Antibody variants against a bacterial acylphosphatase

The starting design is an antibody Fv modelled against the strands and a neighbouring helix of a bacterial acylphosphatase. Its structures, and every effect on binding described here, come from computational prediction rather than measurement.

Target sequence: MIAKRLRVHGLVQGVGFRFSAMHEARQLGVNGWVRNRLDGSVEIQVEGGADAVNAMMRWAAHGPASARVVRLEVRDEKLEGCKDFSEHATY

Starting design: VH: EVQLVESGGGLVQPGGSLRLSCAASGFDFELDYTNWVRQAPGKGLEWVGQIGGSVFDYTTHYAESVKGRFTISRDDSKNSLYLQMNSLKTEDTAVYYCARDDMISGKPFDYWGQGTTVTVSS VL: DIVMTQTPLSLSVTPGQPASISCKSSQSLLLTRRLTLLNWVLQKPGQSPQRLIYEVSNRGSGVPDRFSGSGSGTDFTLKISRVEAEDVGVYYCMQNLKGYTFGQGTKLEIK

Folding the sequences together gives this model.
């Protein structure tokens, strides 16, 4: 079990990014959460097996077809013990 | 640790063809865009085109000046990219660089190769 | 195509003095209200290009803090607070909003 924190920059809000992230997380079997940030980015906590977490990270590099990801910041993070993959409030 | 090494440059006649290679190492090749940029003798930099990794469905884009004549491809098993140049013109004479857009660090053009020289002349 | 215009095209500076290079784009480089896709690249004599600045003002890894970028919309500036001998070369602005285009380059020399 590993956790990563992602910050997705670009044309990524208002394009279905959060909805698609929840769908992708379900397909990969990862837990965590997604939220919009006030700076226009999307933030994702992703927790799971290393292969599944890395697959989620690779998906986030492009997002849904309507997004334009310019930059993906990635850091290792502590496990929060998430039991599902949910949407959090904009922060 | 990231390395990009171009090869395949040389002398070719107008109307001829040449294939350049860019060998990449030290990074995850499927997450990046890799670009070809050229520099004519005594001139500035000119973007030629790019190819995305598997994450981007190998999408290519080209400058108008080379559309229809140049093709970018890649072989992930060799960590290599190729620039196939057809119908070469004297104005294609340049040093050709490959350069990486690093999506993970968010730093476009953060690594460049040393370049390979193409001369198109009679 | 987005045209990138640099001024001056050549600059001769006494070591220790500041330098300033202007770059103007033919259209706005805003992707979002917080993201502007303007970069600066340096090519030292006999070397491959290297990235200096991305997203207007962010310094690349290993770039000294005497380099700074600023600007918005269509007007951008690269400043070097104190020019050193190692700073000689050709400076290019570059946009990556729609394709990629470079400015003509500004040659910096020490006098």
């Amino acid at each position: 079990m590993i956790a990563k924190r992602l910050r997705v920059h670009g044309l990524v809000q208002g394009v279905g990014f959060r909805f698609s992230a929840m769908h992708e997380a379900r397909q990969l079997g990862v837990n965590g959460w997604v939220r919009n940030r006030l700076d226009g980015s999307v933030e994702i906590q992703v927790e799971g097996g290393a292969d599944a977490v890395n697959a989620m990270m690779r998906w986030a590099a492009h997002g849904p077809a309507s997004a334009r990801v310019v930059r993906l910041e990635v850091r290792d993070e502590k496990l929060e013990g998430c039991k599902d993959f949910s949407e959090h409030a904009t922060y | 640790e990231v390395q990009l090494v171009e090869s395949g440059g040389g002398l070719v006649q107008p109307g001829g063809s040449l294939r350049l290679s860019c060998a990449a190492s030290g990074f995850d090749f499927e997450l990046d865009y890799t670009n070809w940029v050229r520099q004519a003798p005594g001139k500035g930099l000119e973007w030629v085109g790019q190819i995305g990794g598997s994450v981007f469905d190998y999408t290519t884009h080209y400058a108008e000046s080379v559309k229809g004549r140049f093709t970018i491809s890649r072989d992930d098993s060799k960590n290599s990219l190729y620039l196939q140049m057809n119908s070469l013109k004297t104005e294609d004479t340049a040093v050709y660089y490959c350069a990486r857009d690093d999506m993970i660090s968010g730093k476009p053009f953060d690594y460049w190769g040393q370049g390979t020289t193409v001369t198109v002349s009679s | 195509d987005i045209v990138m215009t640099q001024t001056p095209l050549s600059l001769s500076v006494t070591p220790g003095q500041p330098a300033s290079i202007s770059c103007k784009s033919s259209q706005s480089l805003l992707l979002t209200r917080r993201l502007t896709l303007l970069n600066w690249v340096l090519q030292k004599p006999g070397q491959s290009p290297q990235r200096l600045i991305y997203e207007v003002s962010n310094r690349g890894s290993g770039v000294p803090d005497r380099f700074s970028g600023s600007g918005s919309g269509t007007d951008f500036t690269l400043k070097i607070s104190r020019v050193e001998a190692e700073d000689v070369g050709v400076y290019y602005c570059m946009q990556n909003l729609k394709g990629y285009t470079f400015g003509q380059g500004t040659k910096l020399e020490i006098k």

Residues are numbered sequentially along each chain, without an antibody numbering scheme. In CDR-H3, heavy-chain Met103 lies against target Val69 and Val70 and forms a backbone hydrogen bond with Leu72, while heavy-chain Ile104 meets target Met57 and Val74. Heavy-chain Leu31, Val55 and Phe56 cover the target helix at Arg58 and His62.

The light chain's CDR-L1 rests on target His9, Gly10, Leu11 and Val70 and reaches the loop at Leu38 and Asp39. Light-chain Glu55 forms a salt bridge with target Arg71, and the backbones of light-chain Asn96 and Leu97 hydrogen-bond to target Arg68.

Mutant 1. Heavy-chain Ile104Phe leaves predicted affinity about the same. The aromatic ring in CDR-H3 keeps the isoleucine's contacts with target Met57 and Val74 and adds Leu72. This hydrophobic patch appears to have room for a larger side chain, but the extra contact brings no clear benefit, and the starting design is retained.

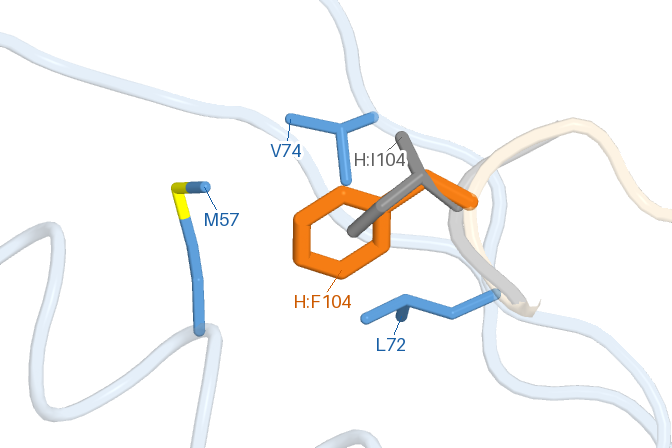
Heavy-chain Ile104Phe is shown with the old side chain in gray, the new one in orange, and target Met57, Leu72 and Val74 in blue. Dashes in these pictures mark polar contacts in a single prediction; a bond that most other predictions lack is treated as absent in the text.

Mutant 2. With light-chain Glu55Gly, computed binding goes down sharply. The CDR-L2 glutamate pairs with target Arg71, and glycine has no side chain to do so. Loss of that charge pair is the likely cause, although the mutant cannot be placed reliably on the target, so its contacts are unknown.

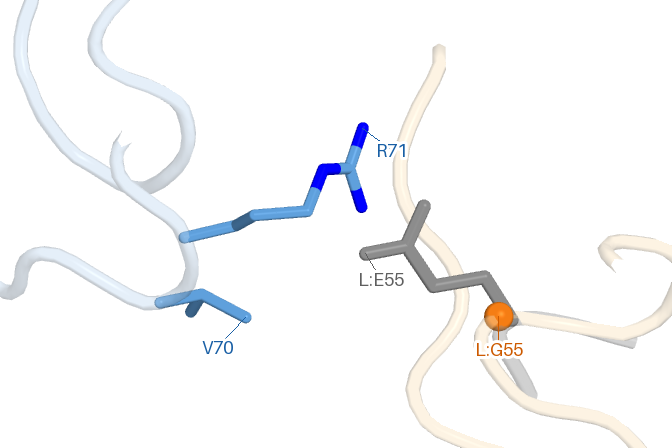
Light-chain Glu55Gly is shown with target Val70 and Arg71.

Mutant 3. Heavy-chain Asp110Ala is predicted to be helpful. Neither residue, at the base of CDR-H3, makes lasting contact with the target, but heavy-chain Met103 now also packs against target Leu72. The effect is presumably indirect, perhaps a shift in how the loop sits once the charge is gone. This becomes the best design so far.

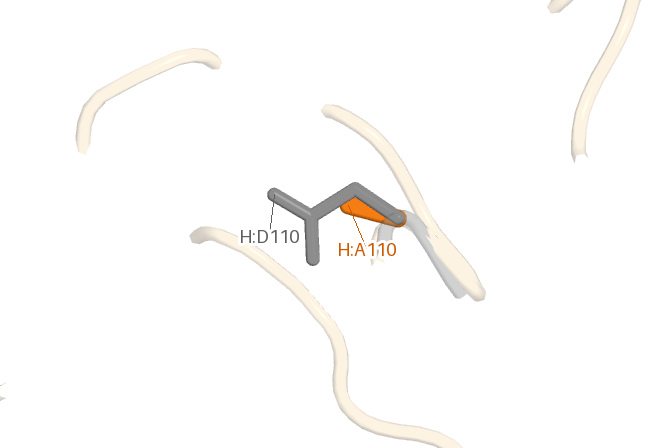
Heavy-chain Asp110Ala is shown with no target residue near enough to draw.

Mutant 4. Heavy-chain Gly106Ala comes out level with the best design so far in the prediction. The CDR-H3 glycine only grazes target Arg71, whereas alanine rests against Arg71 and Glu73, and light-chain Tyr54 also comes to touch that arginine. A methyl group seems to fit without adding much, and the change is not kept.

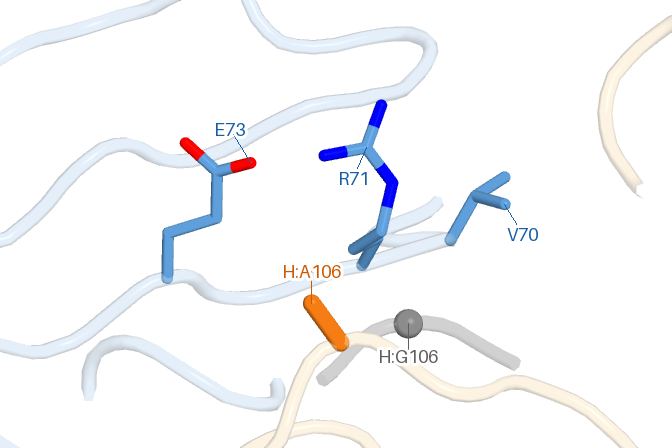
Heavy-chain Gly106Ala appears beside target Val70, Arg71 and Glu73.

Mutant 5. For heavy-chain Ser105Val, predicted affinity is much lower. The serine has only marginal contact with target Arg71 and Leu72, and the mutant has no dependable binding geometry, so contacts do not explain the loss. A branched, nonpolar side chain may disturb the shape of CDR-H3.

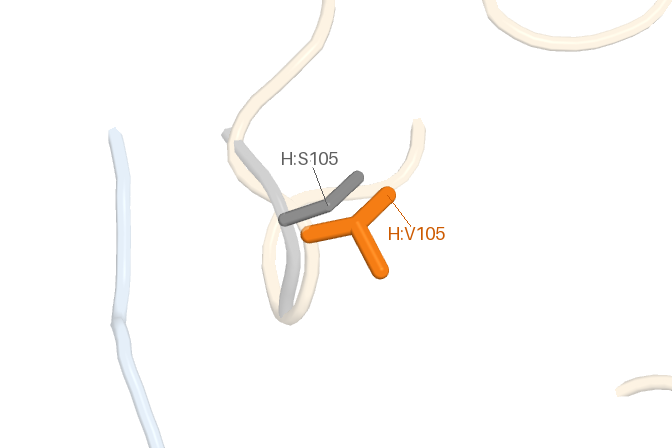
Heavy-chain Ser105Val is shown with no target residue in drawing range.

Mutant 6. Light-chain Leu31Phe comes out behind in the prediction. Leucine in CDR-L1 sits on target Gly10 and Leu11; phenylalanine keeps both and extends to Arg68 and Val70. Touching more residues need not mean a better fit, and the rigid ring may crowd this stretch of strands.

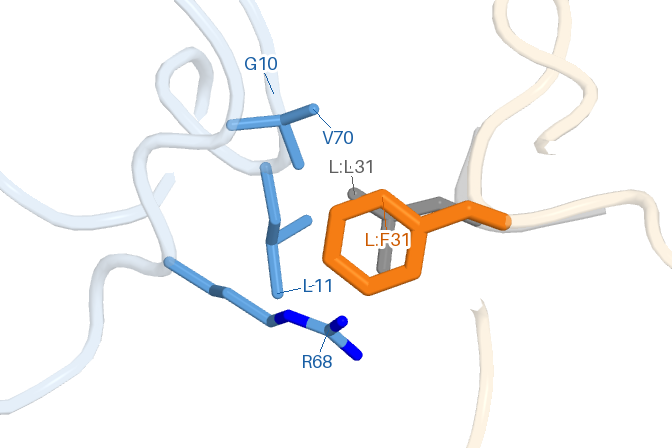
Light-chain Leu31Phe is shown with target Gly10, Leu11, Arg68 and Val70.

Mutant 7. Light-chain Asn96Glu is predicted to be harmless but offers no gain, and asparagine stays. Both residues hydrogen-bond to target Arg68 through the CDR-L3 backbone, which probably explains the indifference. The added negative charge forms no salt bridge with the arginine.

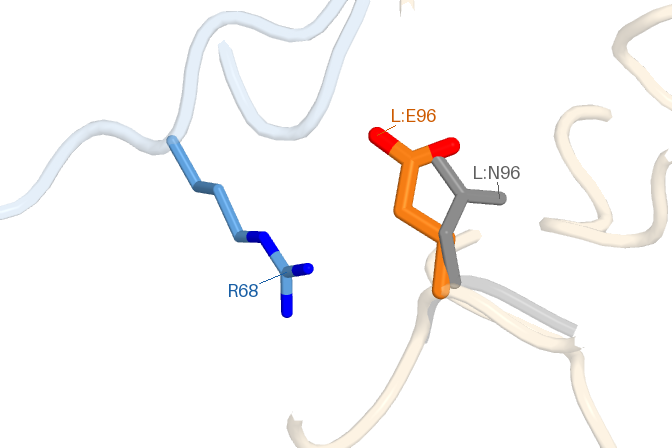
Light-chain Asn96Glu appears beside target Arg68.

Mutant 8. Heavy-chain Ile104Phe, now made alongside heavy-chain Ala110, raises predicted affinity. In this background isoleucine touches only target Val74, while phenylalanine spans Leu72 and Val74. Heavy-chain Lys107 gains a backbone hydrogen bond with target Val70, and light-chain Leu37 loses contact with that valine. Since the same change is neutral in mutant 1, its value appears to depend on Ala110, possibly through the seating of the loop. Both changes are carried forward.

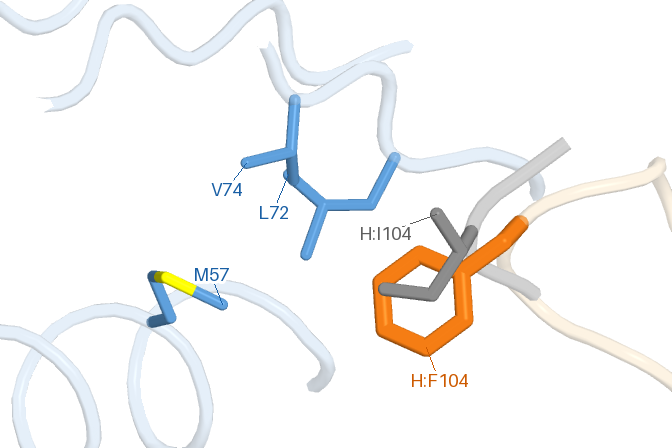
Heavy-chain Ile104Phe is shown with target Met57, Leu72 and Val74.

Mutant 9. With heavy-chain Asp28Glu, computed binding holds steady. In the best design so far, this CDR-H1 aspartate forms a salt bridge with Arg58 on the target helix, and glutamate does likewise. The flexible arginine can probably accommodate the extra methylene group. Aspartate is retained.

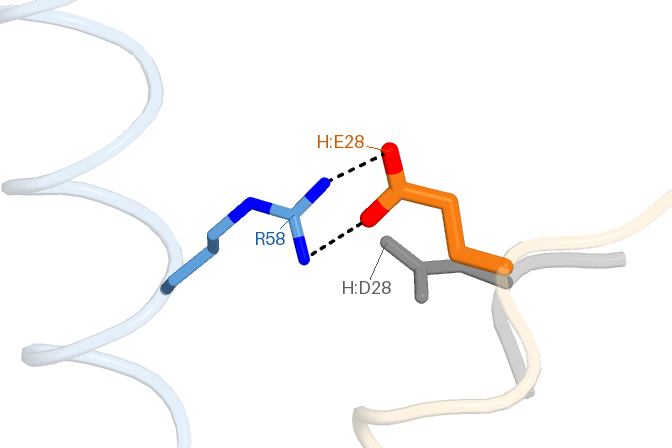
Heavy-chain Asp28Glu appears beside target Arg58.

Mutant 10. Heavy-chain Glu30Asp makes little difference to predicted affinity and is not adopted. This nearby CDR-H1 acid also pairs with target Arg58, and the salt bridge survives shortening. At both positions, the exact reach of the carboxylate seems unimportant.

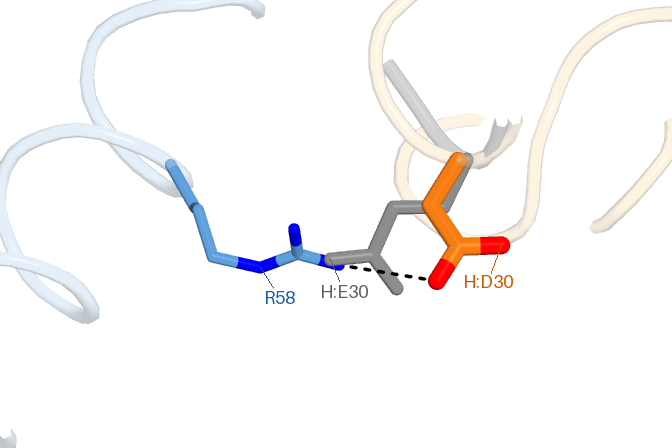
Heavy-chain Glu30Asp is shown with target Arg58.

Mutant 11. Light-chain Asn58Asp is predicted to be very harmful. The CDR-L2 asparagine brushes target Arg71, but aspartate makes no stable target contact despite its complementary charge. Target Val70 loses its backbone bond to heavy-chain Lys107 and regains contact with light-chain Leu37. Another acid near light-chain Glu55 may upset the local arrangement, though the contacts hardly account for so large a drop.

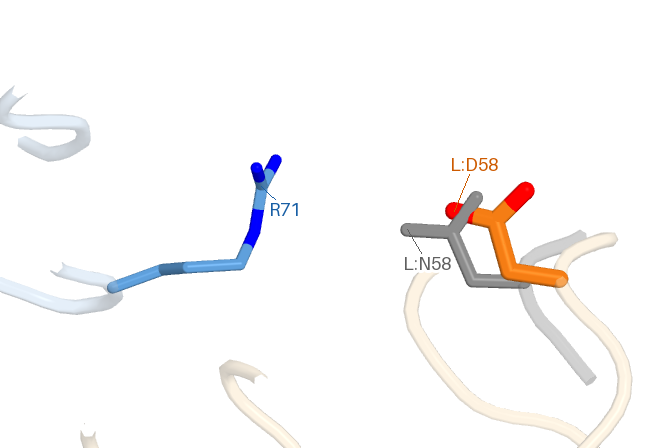
Light-chain Asn58Asp appears beside target Arg71.

Mutant 12. Heavy-chain Gly106Arg falls far behind in the prediction. Where glycine only skims target Val70 and Arg71, arginine hydrogen-bonds to the backbones of Ala61 and Val69. Other contacts form too, including a backbone bond between heavy-chain Ser105 and target Leu72. However, heavy-chain Met103 loses its packing against target Ala61, Val69 and Arg71. The bulky residue appears to rearrange CDR-H3 at a cost that the new bonds do not repay.

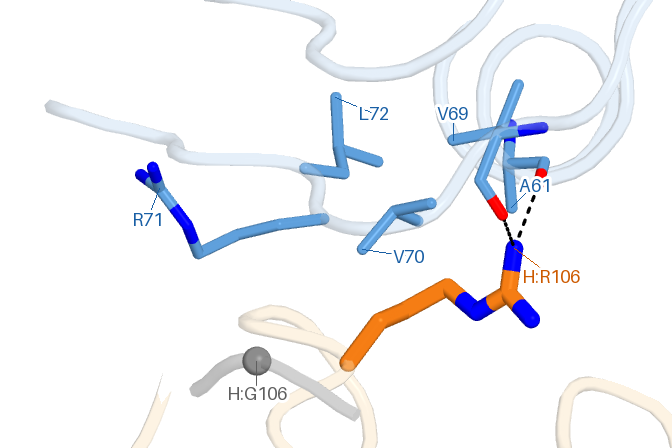
Heavy-chain Gly106Arg is shown with target Ala61, Val69, Val70, Arg71 and Leu72, the old binder superimposed on the new pose.

Mutant 13. Computed binding goes down with heavy-chain Phe104Val. The ring lies against target Leu72 and Val74, whereas valine scarcely reaches Leu72 and Glu73. Heavy-chain Phe56, Met103 and Lys107 also lose interactions with target His62, Ala61 and Val70, respectively, although the light chain gains some contacts. Valine is probably too short to fill the hydrophobic patch.

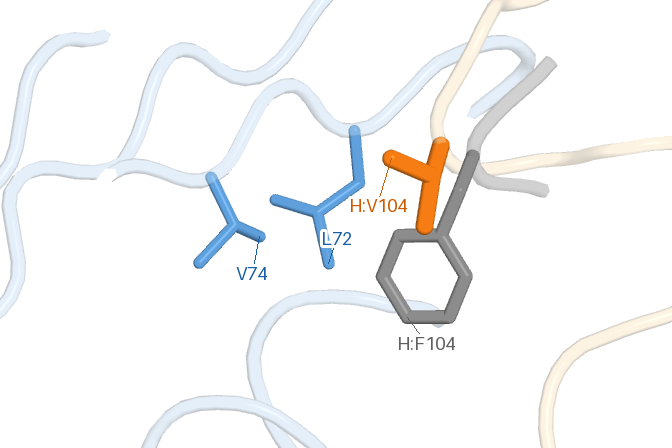
Heavy-chain Phe104Val appears beside target Leu72 and Val74.

Mutant 14. Light-chain Asn96Asp leaves predicted affinity essentially unchanged and is not kept. The backbone hydrogen bond to target Arg68 persists, as it does with glutamate. The bond between heavy-chain Lys107 and target Val70 disappears without evident cost, which suggests that it contributes little by itself.

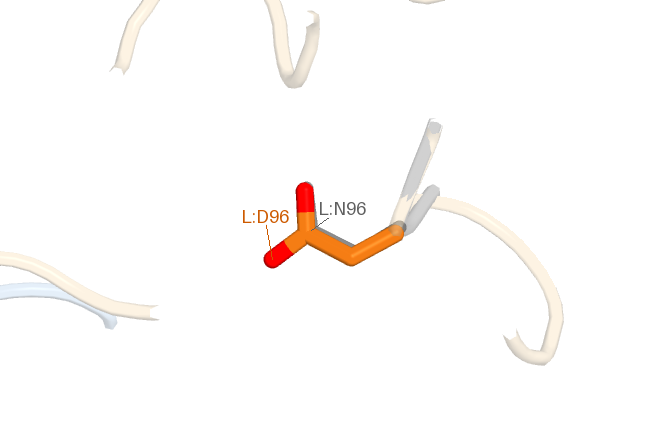
Light-chain Asn96Asp is shown with no target residue near enough to draw.

Mutant 15. Light-chain Glu55Thr lowers predicted affinity greatly. Threonine is short and uncharged, so it cannot replace the salt bridge with target Arg71, and no trustworthy model of the complex emerges. Together with the glycine mutant, this points to a need for the carboxylate that a small polar side chain does not meet.

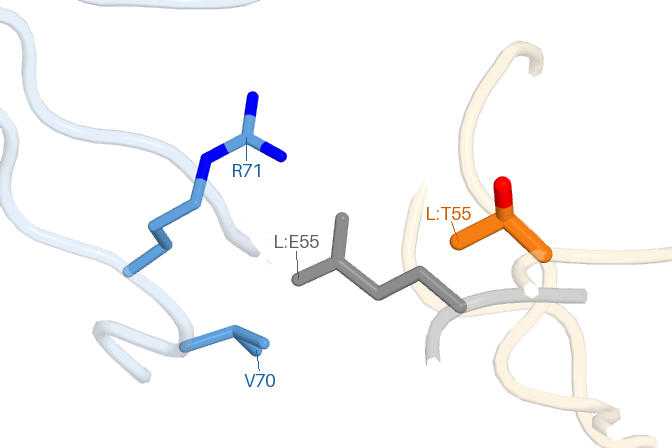
Light-chain Glu55Thr is shown with target Val70 and Arg71.

Mutant 16. Heavy-chain Met103Ile comes out ahead in the prediction. Both residues contact target Ala61, Val69 and Arg71 and make the backbone hydrogen bond with Leu72, but isoleucine packs against Val70 in place of Leu72. Being β-branched and less flexible, it may better suit an extended backbone lying along the target strand. The change joins the best design so far.

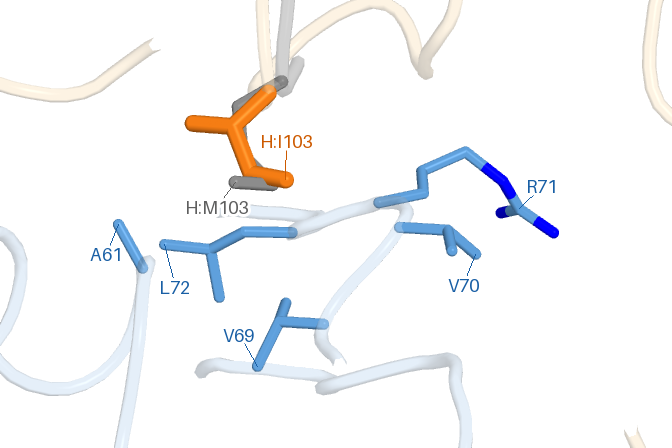
Heavy-chain Met103Ile appears among target Ala61, Val69, Val70, Arg71 and Leu72.

Mutant 17. Heavy-chain Lys107Ser is predicted to be harmless, with no advantage. Serine gives up the lysine's packing and backbone bond with target Val70. Heavy-chain Ile103 also loses target Ala61 and Arg71, and heavy-chain Phe104 loses a contact it has by now with target Met57, while light-chain Leu31 gains target Arg68. The contacts do not explain why these losses cost so little. Lysine is retained.

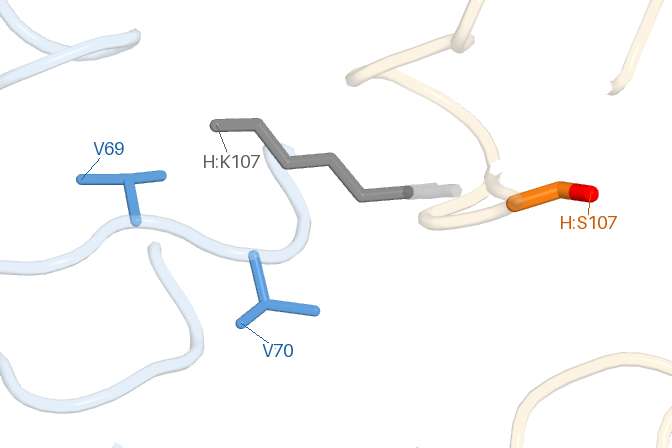
Heavy-chain Lys107Ser is shown with target Val69 and Val70.

Mutant 18. With heavy-chain Gly106Asp, computed binding drops steeply. Glycine lightly touches target Val70 and Arg71; aspartate finds no steady partner, and heavy-chain Lys107 loses its backbone bond to target Val70. Because alanine is tolerated while arginine and aspartate are not, this loop position seems to reject bulk, charge of either sign, or both.

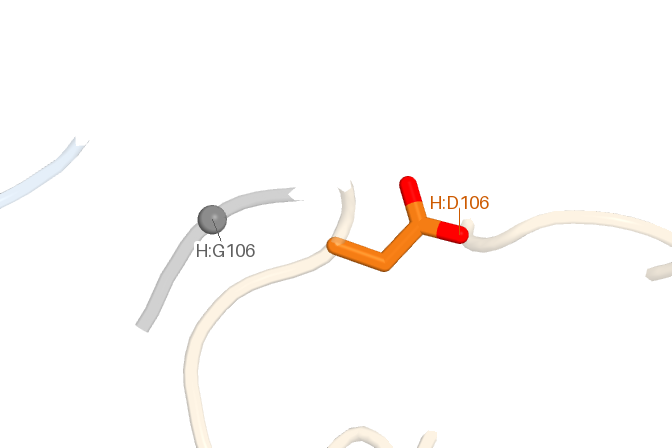
Heavy-chain Gly106Asp is shown with the old binder superimposed on the new pose and no target residue in drawing range.

The best design overall is mutant 16, which carries heavy-chain Met103Ile/Ile104Phe/Asp110Ala and an unchanged light chain. Its predicted affinity is much higher than that of the starting design, and its interface is modelled with confidence.

Final design: VH: EVQLVESGGGLVQPGGSLRLSCAASGFDFELDYTNWVRQAPGKGLEWVGQIGGSVFDYTTHYAESVKGRFTISRDDSKNSLYLQMNSLKTEDTAVYYCARDDIFSGKPFAYWGQGTTVTVSS VL: DIVMTQTPLSLSVTPGQPASISCKSSQSLLLTRRLTLLNWVLQKPGQSPQRLIYEVSNRGSGVPDRFSGSGSGTDFTLKISRVEAEDVGVYYCMQNLKGYTFGQGTKLEIK

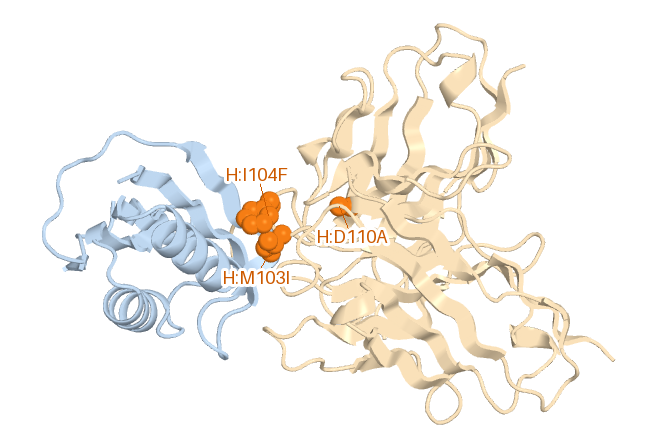
The final complex is shown with the target in pale blue, the binder in pale orange, and the side chains that differ from the start as orange spheres.

Against this target, the predictions favor a hydrophobic CDR-H3 laid along the strand from Val69 to Val74. Isoleucine is preferred to methionine at heavy-chain 103, where the backbone bonds to target Leu72. Phenylalanine suits heavy-chain 104, covering target Met57, Leu72 and Val74, though its advantage appears only once heavy-chain 110 is alanine. Beside this core, they strongly favor glutamate at light-chain 55 to pair with target Arg71.

The edges are more permissive. Either acid serves at heavy-chain 28 or 30 opposite target Arg58, and light-chain 96, which meets target Arg68 through its backbone, accepts asparagine, aspartate or glutamate. The predictions disfavor valine at heavy-chain 104 or 105, large or charged residues at heavy-chain 106, phenylalanine at light-chain 31 and aspartate at light-chain 58. They reward side chains that fit the hydrophobic strand surface and preserve the Arg71 salt bridge, while extra contacts alone are no guarantee of a gain.